# Editing a minibinder against an SbsA Ig-like domain

Our target is the SbsA Ig-like domain-containing protein from Arenimonas.

Target sequence: MHLLSSSTSSPAAKVIADVQVHCLRPSHCQTACAPGRTVLEIHFNRPMAPTIHIFGDMPEVLGPPTWNDARDVLVIPVMLAPRARYRLRLNAGTDAGFRGEDGQLLAPCEWSFSVR

Starting binder: SREEVMRELVRRVTRRLVERGASEEIWEEIEELMREFLREIGVEEDVERKVRYFVANVKLAYYGIKDNLPLTPEEMFERLFDTLYEILEDLLQ

The two are predicted to dock like this:
């Protein structure tokens, strides 16, 4: 691949990197998570608008989700039930969901994990 | 129609949240509304799991809209209604 040989910031380089989930806690497909009170974390690759859109088989939500000061980590207080399996979807089929501060929509993302 | 019953459930839940906010009492009322809805449409299997699914998703939707967007009550109603209807559709697939 020699696309980097052009090296200059072309008009394509002005395209802002797509909004992405950088890290999930628990990780996608993680097994044997500890049961009990904990938090879910979604780490994005850049600052987000405060909009939230998560659907699915989710654990009991114990209180308001919160964004960190930089608005790139969302924290959700939850109760994980023993032996439960959770399957969540971020931004499934919507134009009103998670988006960067610039308005770019996060592509739909699946998130599953299970509890011991 | 099933759609009319679904919209009525969602309208009742949305109205409670917009007018009264979150509380243990409101969540318990929403649980009971969901149980009544499931009975009305003839769903008898996994009722408590479906109720927990609905309430968990509704809580997250409510907190995501209420605390993170500066909306008028009318805008909040419309946004929350649409989201709750999607939750219900997803649950009943």
């Amino acid at each position: 691949m020699h696309l980097l040989s052009s090296s200059t910031s072309s008009p394509a380089a002005k395209v802002i990197a797509d909004v992405q989930v950088h890290c999930l806690r628990p990780s996608h497909c993680q097994t044997a998570c500890a049961p009990g009170r904990t938090v879910l974390e979604i780490h994005f690759n850049r600052p987000m608008a405060p909009t939230i859109h998560i659907f699915g088989d989710m654990p009991e939500v114990l209180g308001p989700p919160t964004w960190n000061d930089a608005r790139d980590v969302l924290v959700i207080p939850v109760m994980l039930a023993p032996r439960a399996r959770y399957r969540l979807r971020l931004n499934a089929g919507t134009d009103a969901g998670f988006r960067g501060e610039d308005g770019q929509l996060l592509a739909p993302c699946e998130w599953s994990f299970s509890v011991r | 129609s099933r759609e009319e019953v679904m919209r009525e459930l969602v309208r009742r839940v949305t109205r409670r949240l917009v007018e009264r906010g979150a509380s243990e009492e409101i969540w318990e009322e929403i649980e009971e509304l969901m149980r009544e809805f499931l009975r009305e449409i003839g769903v008898e299997e996994d009722v408590e799991r479906k109720v927990r699914y609905f309430v968990a998703n509704v809580k997250l939707a409510y907190y995501g809209i209420k605390d993170n967007l500066p909306l008028t009550p009318e805008e909040m109603f419309e946004r929350l209604f649409d989201t709750l209807y999607e939750i219900l559709e997803d649950l009943l697939q």

Every structure and binding effect here is a computed prediction, untested by experiment.

## The middle of helix 3

We begin with two binder edits, Ala56 to Phe and Leu60 to Val. Both original residues touch target Met58, and Leu60 also reaches the target's Ile54, Pro65 and Ile76. The pair scores far below the starting design, which remains our incumbent. No reliable bound arrangement emerges. Crowding at 56 or lost reach at 60 could be responsible.

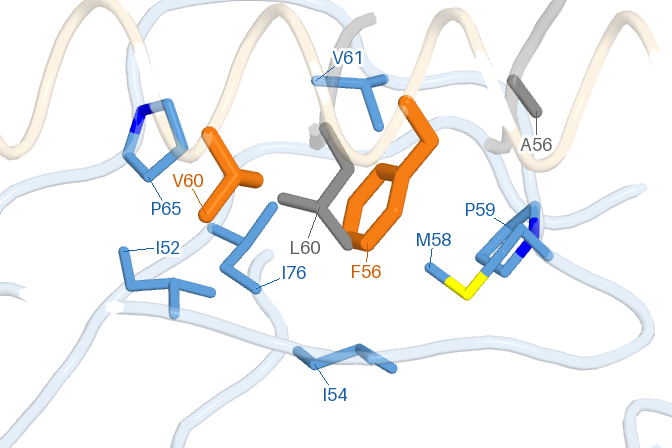
Ala56 to Phe and Leu60 to Val near target Ile54, Met58 and Pro65, with old side chains gray, new ones orange and target residues blue. The close-ups each come from a single predicted structure, whose polar contacts are dashed; the text counts only contacts that most of the models share.

Next comes Tyr53 to Arg, where the tyrosine rests against target Gly56 and Asp57. This edit is predicted to be beneficial, and we keep it. Arginine retains both contacts and hydrogen bonds to that glycine's backbone, and its charge probably suits the aspartate. Elsewhere, binder Lys59 gains a hydrogen bond to the backbone of target Val61, while binder Glu86 loses one to target His53.

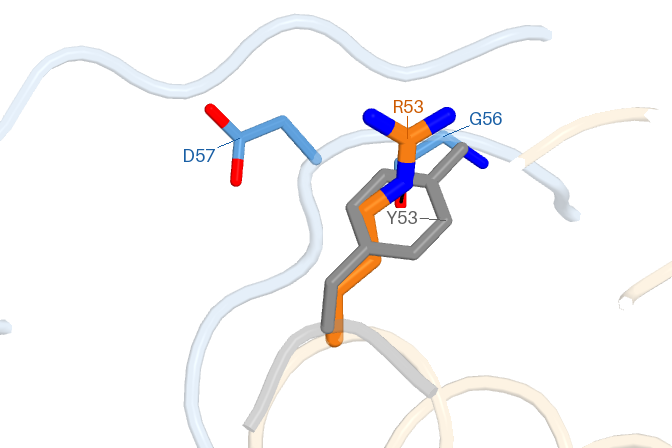
Tyr53 to Arg beside target Gly56 and Asp57.

Now take Leu60 to Asn with Asn68 to Val. The leucine sits among target Ile54, Met58, Val61 and Pro65, while Asn68 has no lasting partner. The result falls far below the incumbent, without a convincing docked position. A polar amide plausibly suits that greasy patch poorly, though we cannot separate the edits.

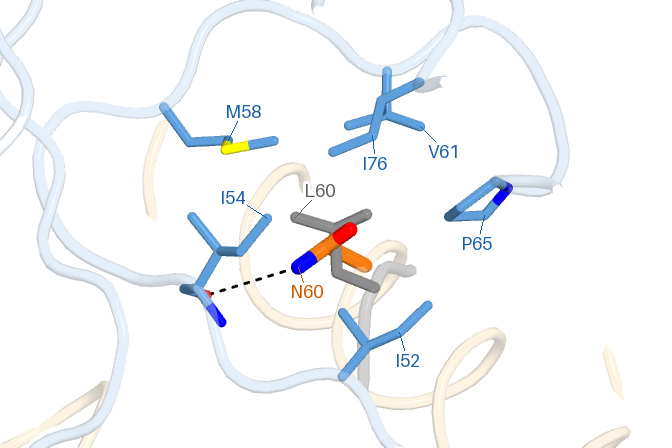
Leu60 to Asn among target Ile54, Met58, Val61 and Pro65.

Round four pairs Lys59 to Tyr with Glu86 to Asn on helix 4. The lysine bonds to the backbone of target Val61, and the glutamate touches target Phe55. Together they are predicted to be strongly deleterious. Tyrosine meets target Val61, Gly63 and Pro64 without that bond, and asparagine only grazes target Phe55 and Thr94. Either loss may matter.

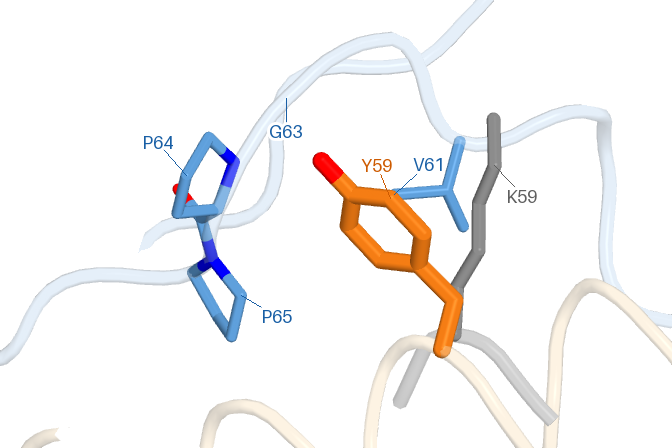
Lys59 to Tyr near target Val61, Gly63 and Pro64.

## The end of helix 3 and its loop

Here we try Asn68 to Pro at the helix end and Leu69 to Glu in the loop. Neither original residue steadily touches the target. The prediction is neutral, so the incumbent stays. The replacements find no partners either, which may be why little changes.

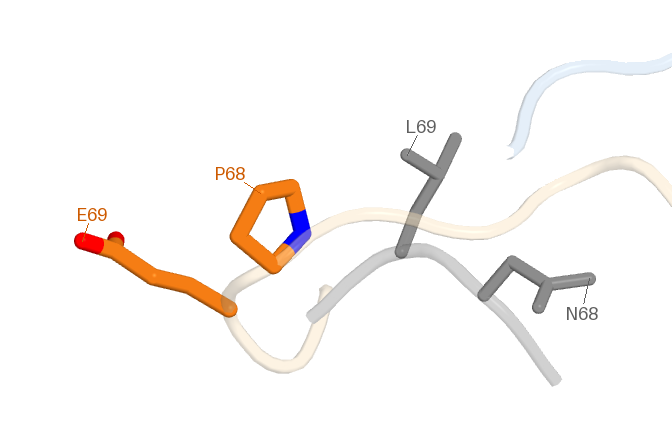
Asn68 to Pro and Leu69 to Glu, with the old binder overlaid on the new pose.

What about Tyr63 to Trp, Asn68 to Tyr and Leu69 to Phe? Of the three, only Tyr63 is engaged, against target Pro64 and Pro65. This design scores above the incumbent and replaces it. Trp63 adds target Val61 and Gly63, Tyr68 reaches target Pro50 and Trp67, and Phe69 meets target Thr51. Aromatic rings stack well on prolines, so the set probably helps by extending the interface.

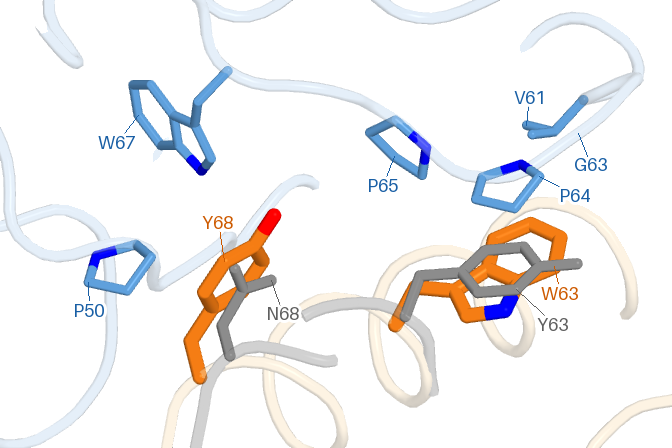
Tyr63 to Trp and Asn68 to Tyr near target Pro50, Pro64, Pro65 and Trp67.

Round seven brings Glu28 to Arg on helix 2 and Asp67 to Glu on helix 3, both at positions lacking steady target contact. The pair is predicted to be beneficial and carries forward. Arg28 remains unengaged, but the longer Glu67 reaches target Pro64. Binder Tyr68 bonds to the backbone of target Pro65, and binder Leu60 trades target Val61 for Ile52 and Ile76. This resettling may explain the gain.

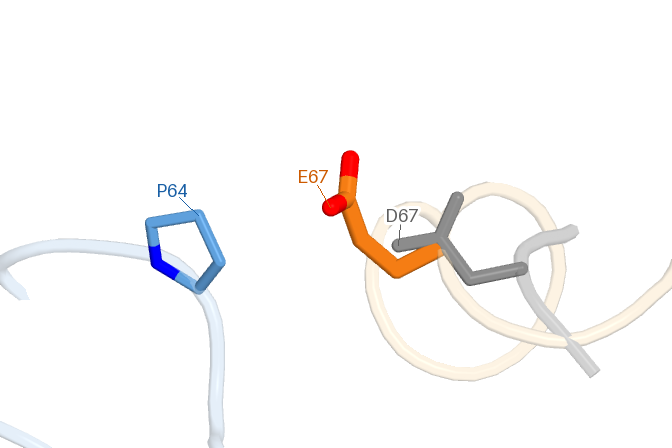
Asp67 to Glu beside target Pro64.

Now consider Trp63 to Leu with Phe69 to Leu. The tryptophan covers target Val61, Gly63 and Pro64, and the phenylalanine covers target Pro50 and Thr51. The combination scores below the incumbent. Leu63 gives up the valine, Leu69 disengages, and binder Tyr68 loses its backbone bond. Reduced coverage at either position could be the cost.

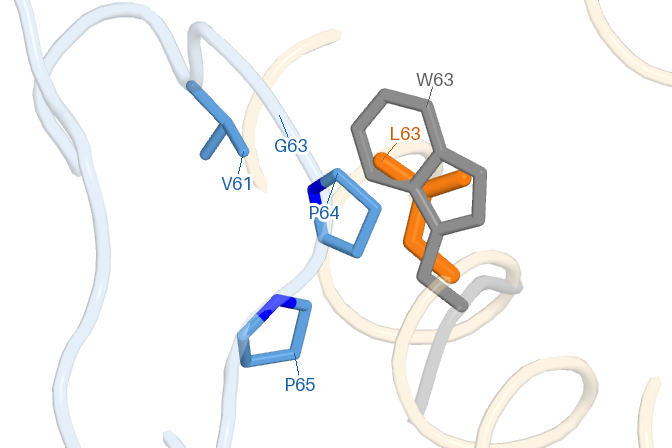
Trp63 to Leu near target Val61, Gly63 and Pro64.

## Across helices 3 and 4

Round nine combines Ala56 to Leu, Lys59 to Leu and Gly64 to Phe. The alanine touches target Met58, the lysine bonds to target Val61, and the glycine skims target Ile52 and Pro65. The predicted effect is strongly deleterious, and no dependable complex forms in the model. Added bulk may hold helix 3 away, though removing the lysine could suffice.

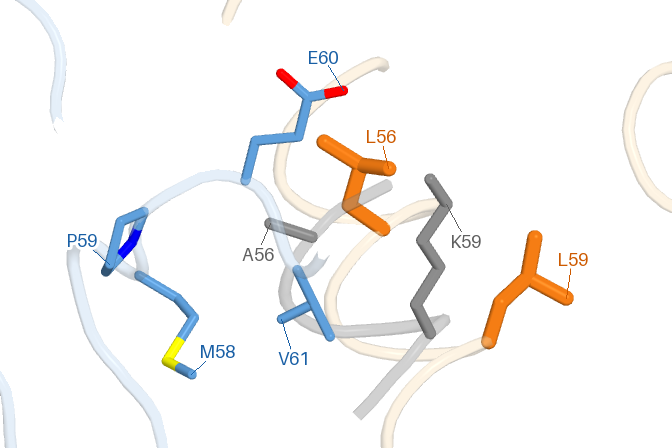
Ala56 to Leu and Lys59 to Leu near target Met58, Pro59, Glu60 and Val61.

On helix 4 we try Glu86 to Ala, where the glutamate leans on target Phe55. It scores below the incumbent. Alanine still touches that ring, but binder Arg53 loses a salt bridge to target Asp57, and binder Glu67 and Thr83 leave target Pro64 and Phe55, respectively. Perhaps the glutamate helps seat the whole binder.

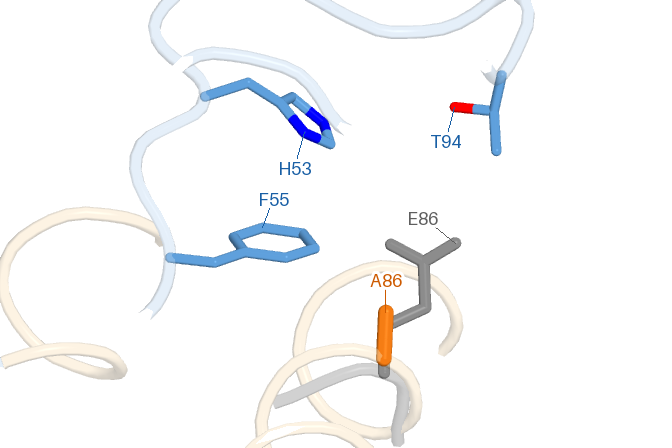
Glu86 to Ala near target His53, Phe55 and Thr94.

Next is Trp63 to Leu alone, replacing the ring that lies over target Val61, Gly63 and Pro64. The edit is predicted to be beneficial, giving us a new incumbent. Leucine keeps the latter two contacts. Binder Tyr68 gains target Thr66 but loses its bond to target Pro65, and binder Leu60 leaves target Ile52. These contacts don't clearly explain the gain. Still, round eight differs from this design only by Phe69 to Leu, which ties that earlier setback to losing the phenylalanine.

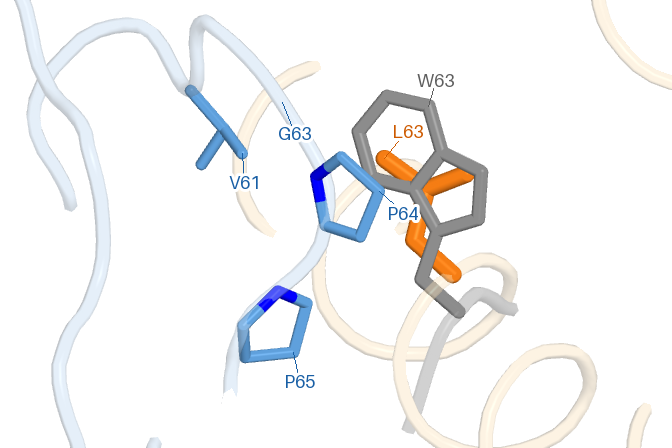
Trp63 to Leu beside target Val61, Gly63, Pro64 and Pro65.

Then comes Glu86 to Trp. In this incumbent, the glutamate touches target Phe55 and again hydrogen bonds to target His53. The variant scores far below it. Tryptophan contacts target Phe55 and Ala92 but lacks the bond, suggesting that polar pairing matters more here than added surface.

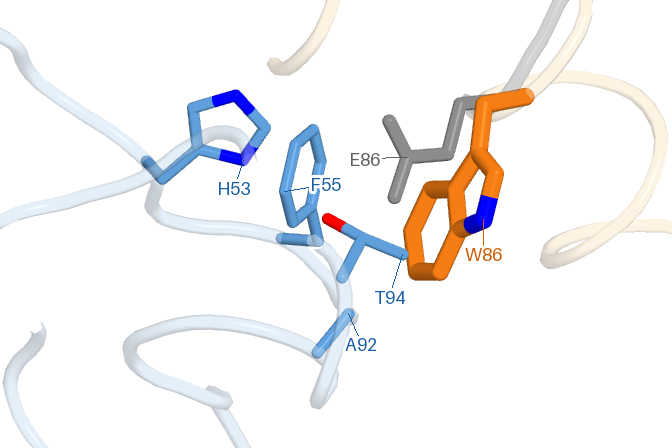
Glu86 to Trp near target His53, Phe55 and Ala92.

Round thirteen tests Lys59 to Ile, where the lysine lies against target Val61 and bonds to its backbone. This is predicted to be strongly deleterious, leaving the binder's placement uncertain. Isoleucine's side chain cannot donate a hydrogen bond, and losing that bond could also account for the tyrosine and leucine results at this position.

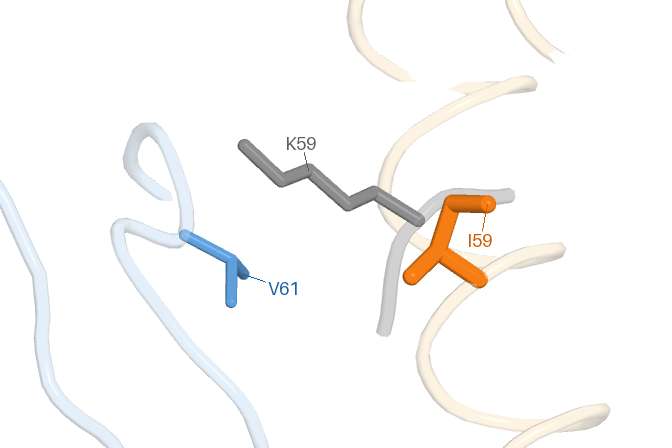
Lys59 to Ile beside target Val61.

## The helix 3 tip and the central patch

Now take Tyr68 to Gly. The tyrosine contacts target Pro50, Thr66 and Trp67, and hydrogen bonds to that tryptophan's backbone. Glycine scores far below the incumbent. It merely brushes the proline, and binder Phe69 loses target Pro50 and Thr51. The tyrosine seems to anchor its neighbor too.

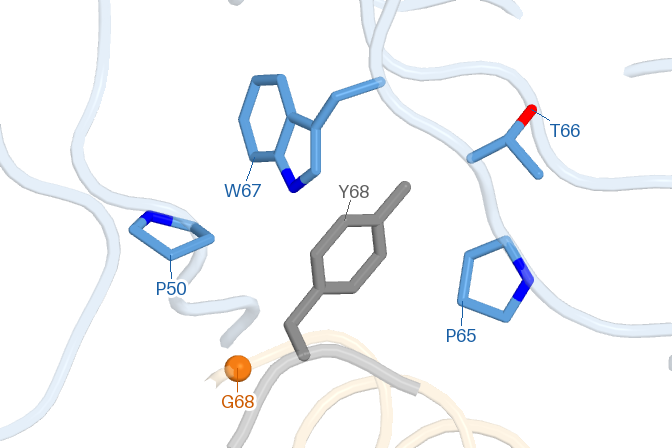
Tyr68 to Gly near target Pro50, Thr66 and Trp67.

With Tyr68 to Arg, we offer those same three target residues a long, charged side chain. The edit is predicted to be strongly deleterious. Arginine keeps only target Pro50, which binder Phe69 now loses. Length alone apparently cannot replace the ring and its hydrogen bond.

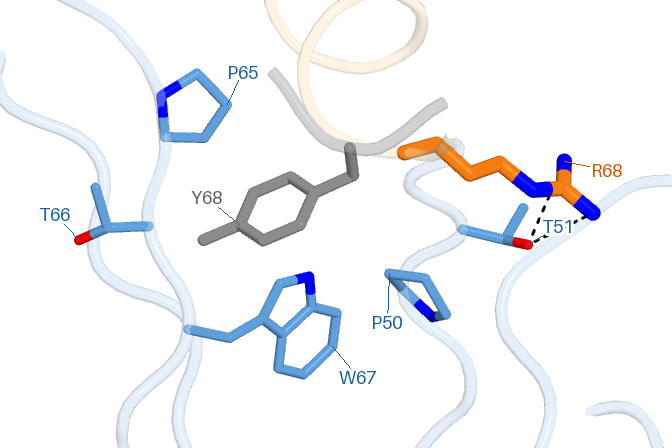
Tyr68 to Arg near target Pro50, Thr51, Thr66 and Trp67.

Round sixteen pairs Leu60 to Val with Asp90 to Ser on helix 4. The leucine contacts target Ile54, Met58, Pro65 and Ile76, while the aspartate touches target Phe55 and forms a salt bridge with target Arg89. The pair scores far below the incumbent. Valine reaches only target Met58 and Val61, and serine keeps the ring contact without the bridge. Binder Lys59 also loses its bond, and binder Leu63 leaves target Gly63. Poorer hydrophobic filling and lost charge pairing are both plausible causes.

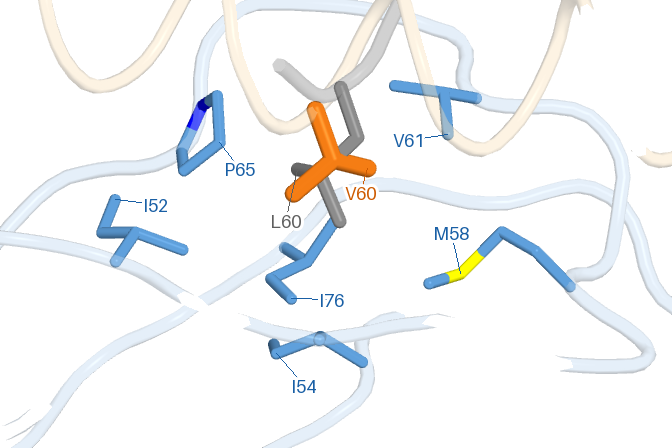
Leu60 to Val among target Ile54, Met58, Val61, Pro65 and Ile76.

## What this target wants

The best design comes from round eleven and scores far above the start, with a confidently predicted interface. It carries Glu28 to Arg, Tyr53 to Arg, Tyr63 to Leu, Asp67 to Glu, Asn68 to Tyr and Leu69 to Phe.

Final binder: SREEVMRELVRRVTRRLVERGASEEIWREIEELMREFLREIGVEEDVERKVRRFVANVKLAYLGIKEYFPLTPEEMFERLFDTLYEILEDLLQ

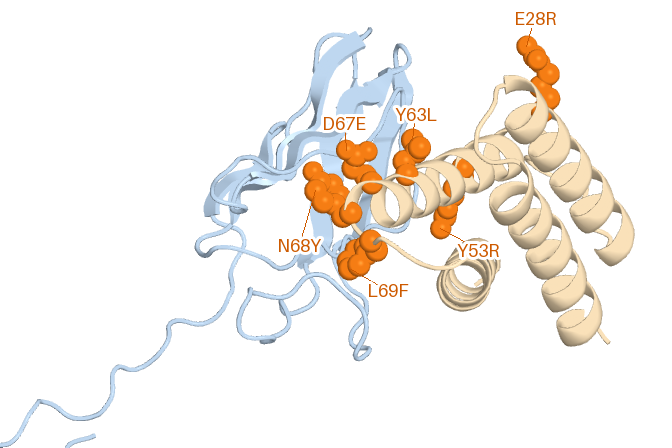
The final complex, with the target pale blue, the binder pale orange and side chains that differ from the start as orange spheres.

The predictions favor a hydrophobic center on helix 3: leucine at 60 against target Ile54, Met58, Pro65 and Ile76, a small alanine at 56, and leucine rather than tryptophan at 63. Around it, they favor hydrogen bond donors facing the target's backbone, with binder Lys59 reaching target Val61 and binder Arg53 and Asn57 reaching target Gly56. Binder Arg49 and Arg53 pair with target Asp57.

At the helix tip, the preference is aromatic, with tyrosine at 68 against target Pro50 and Trp67, and phenylalanine at 69 beside it. On helix 4, binder Glu86, Ile87 and Asp90 gather around target Phe55, the two acids engaging target His53 and Arg89.

The predictions argue most directly against removing the rings at 68 and 69 or replacing Lys59 or Glu86. Bulk at 56 or 64, a shorter or polar residue at 60, and loss of the acid at 90 also look risky, though that evidence comes only from combined edits.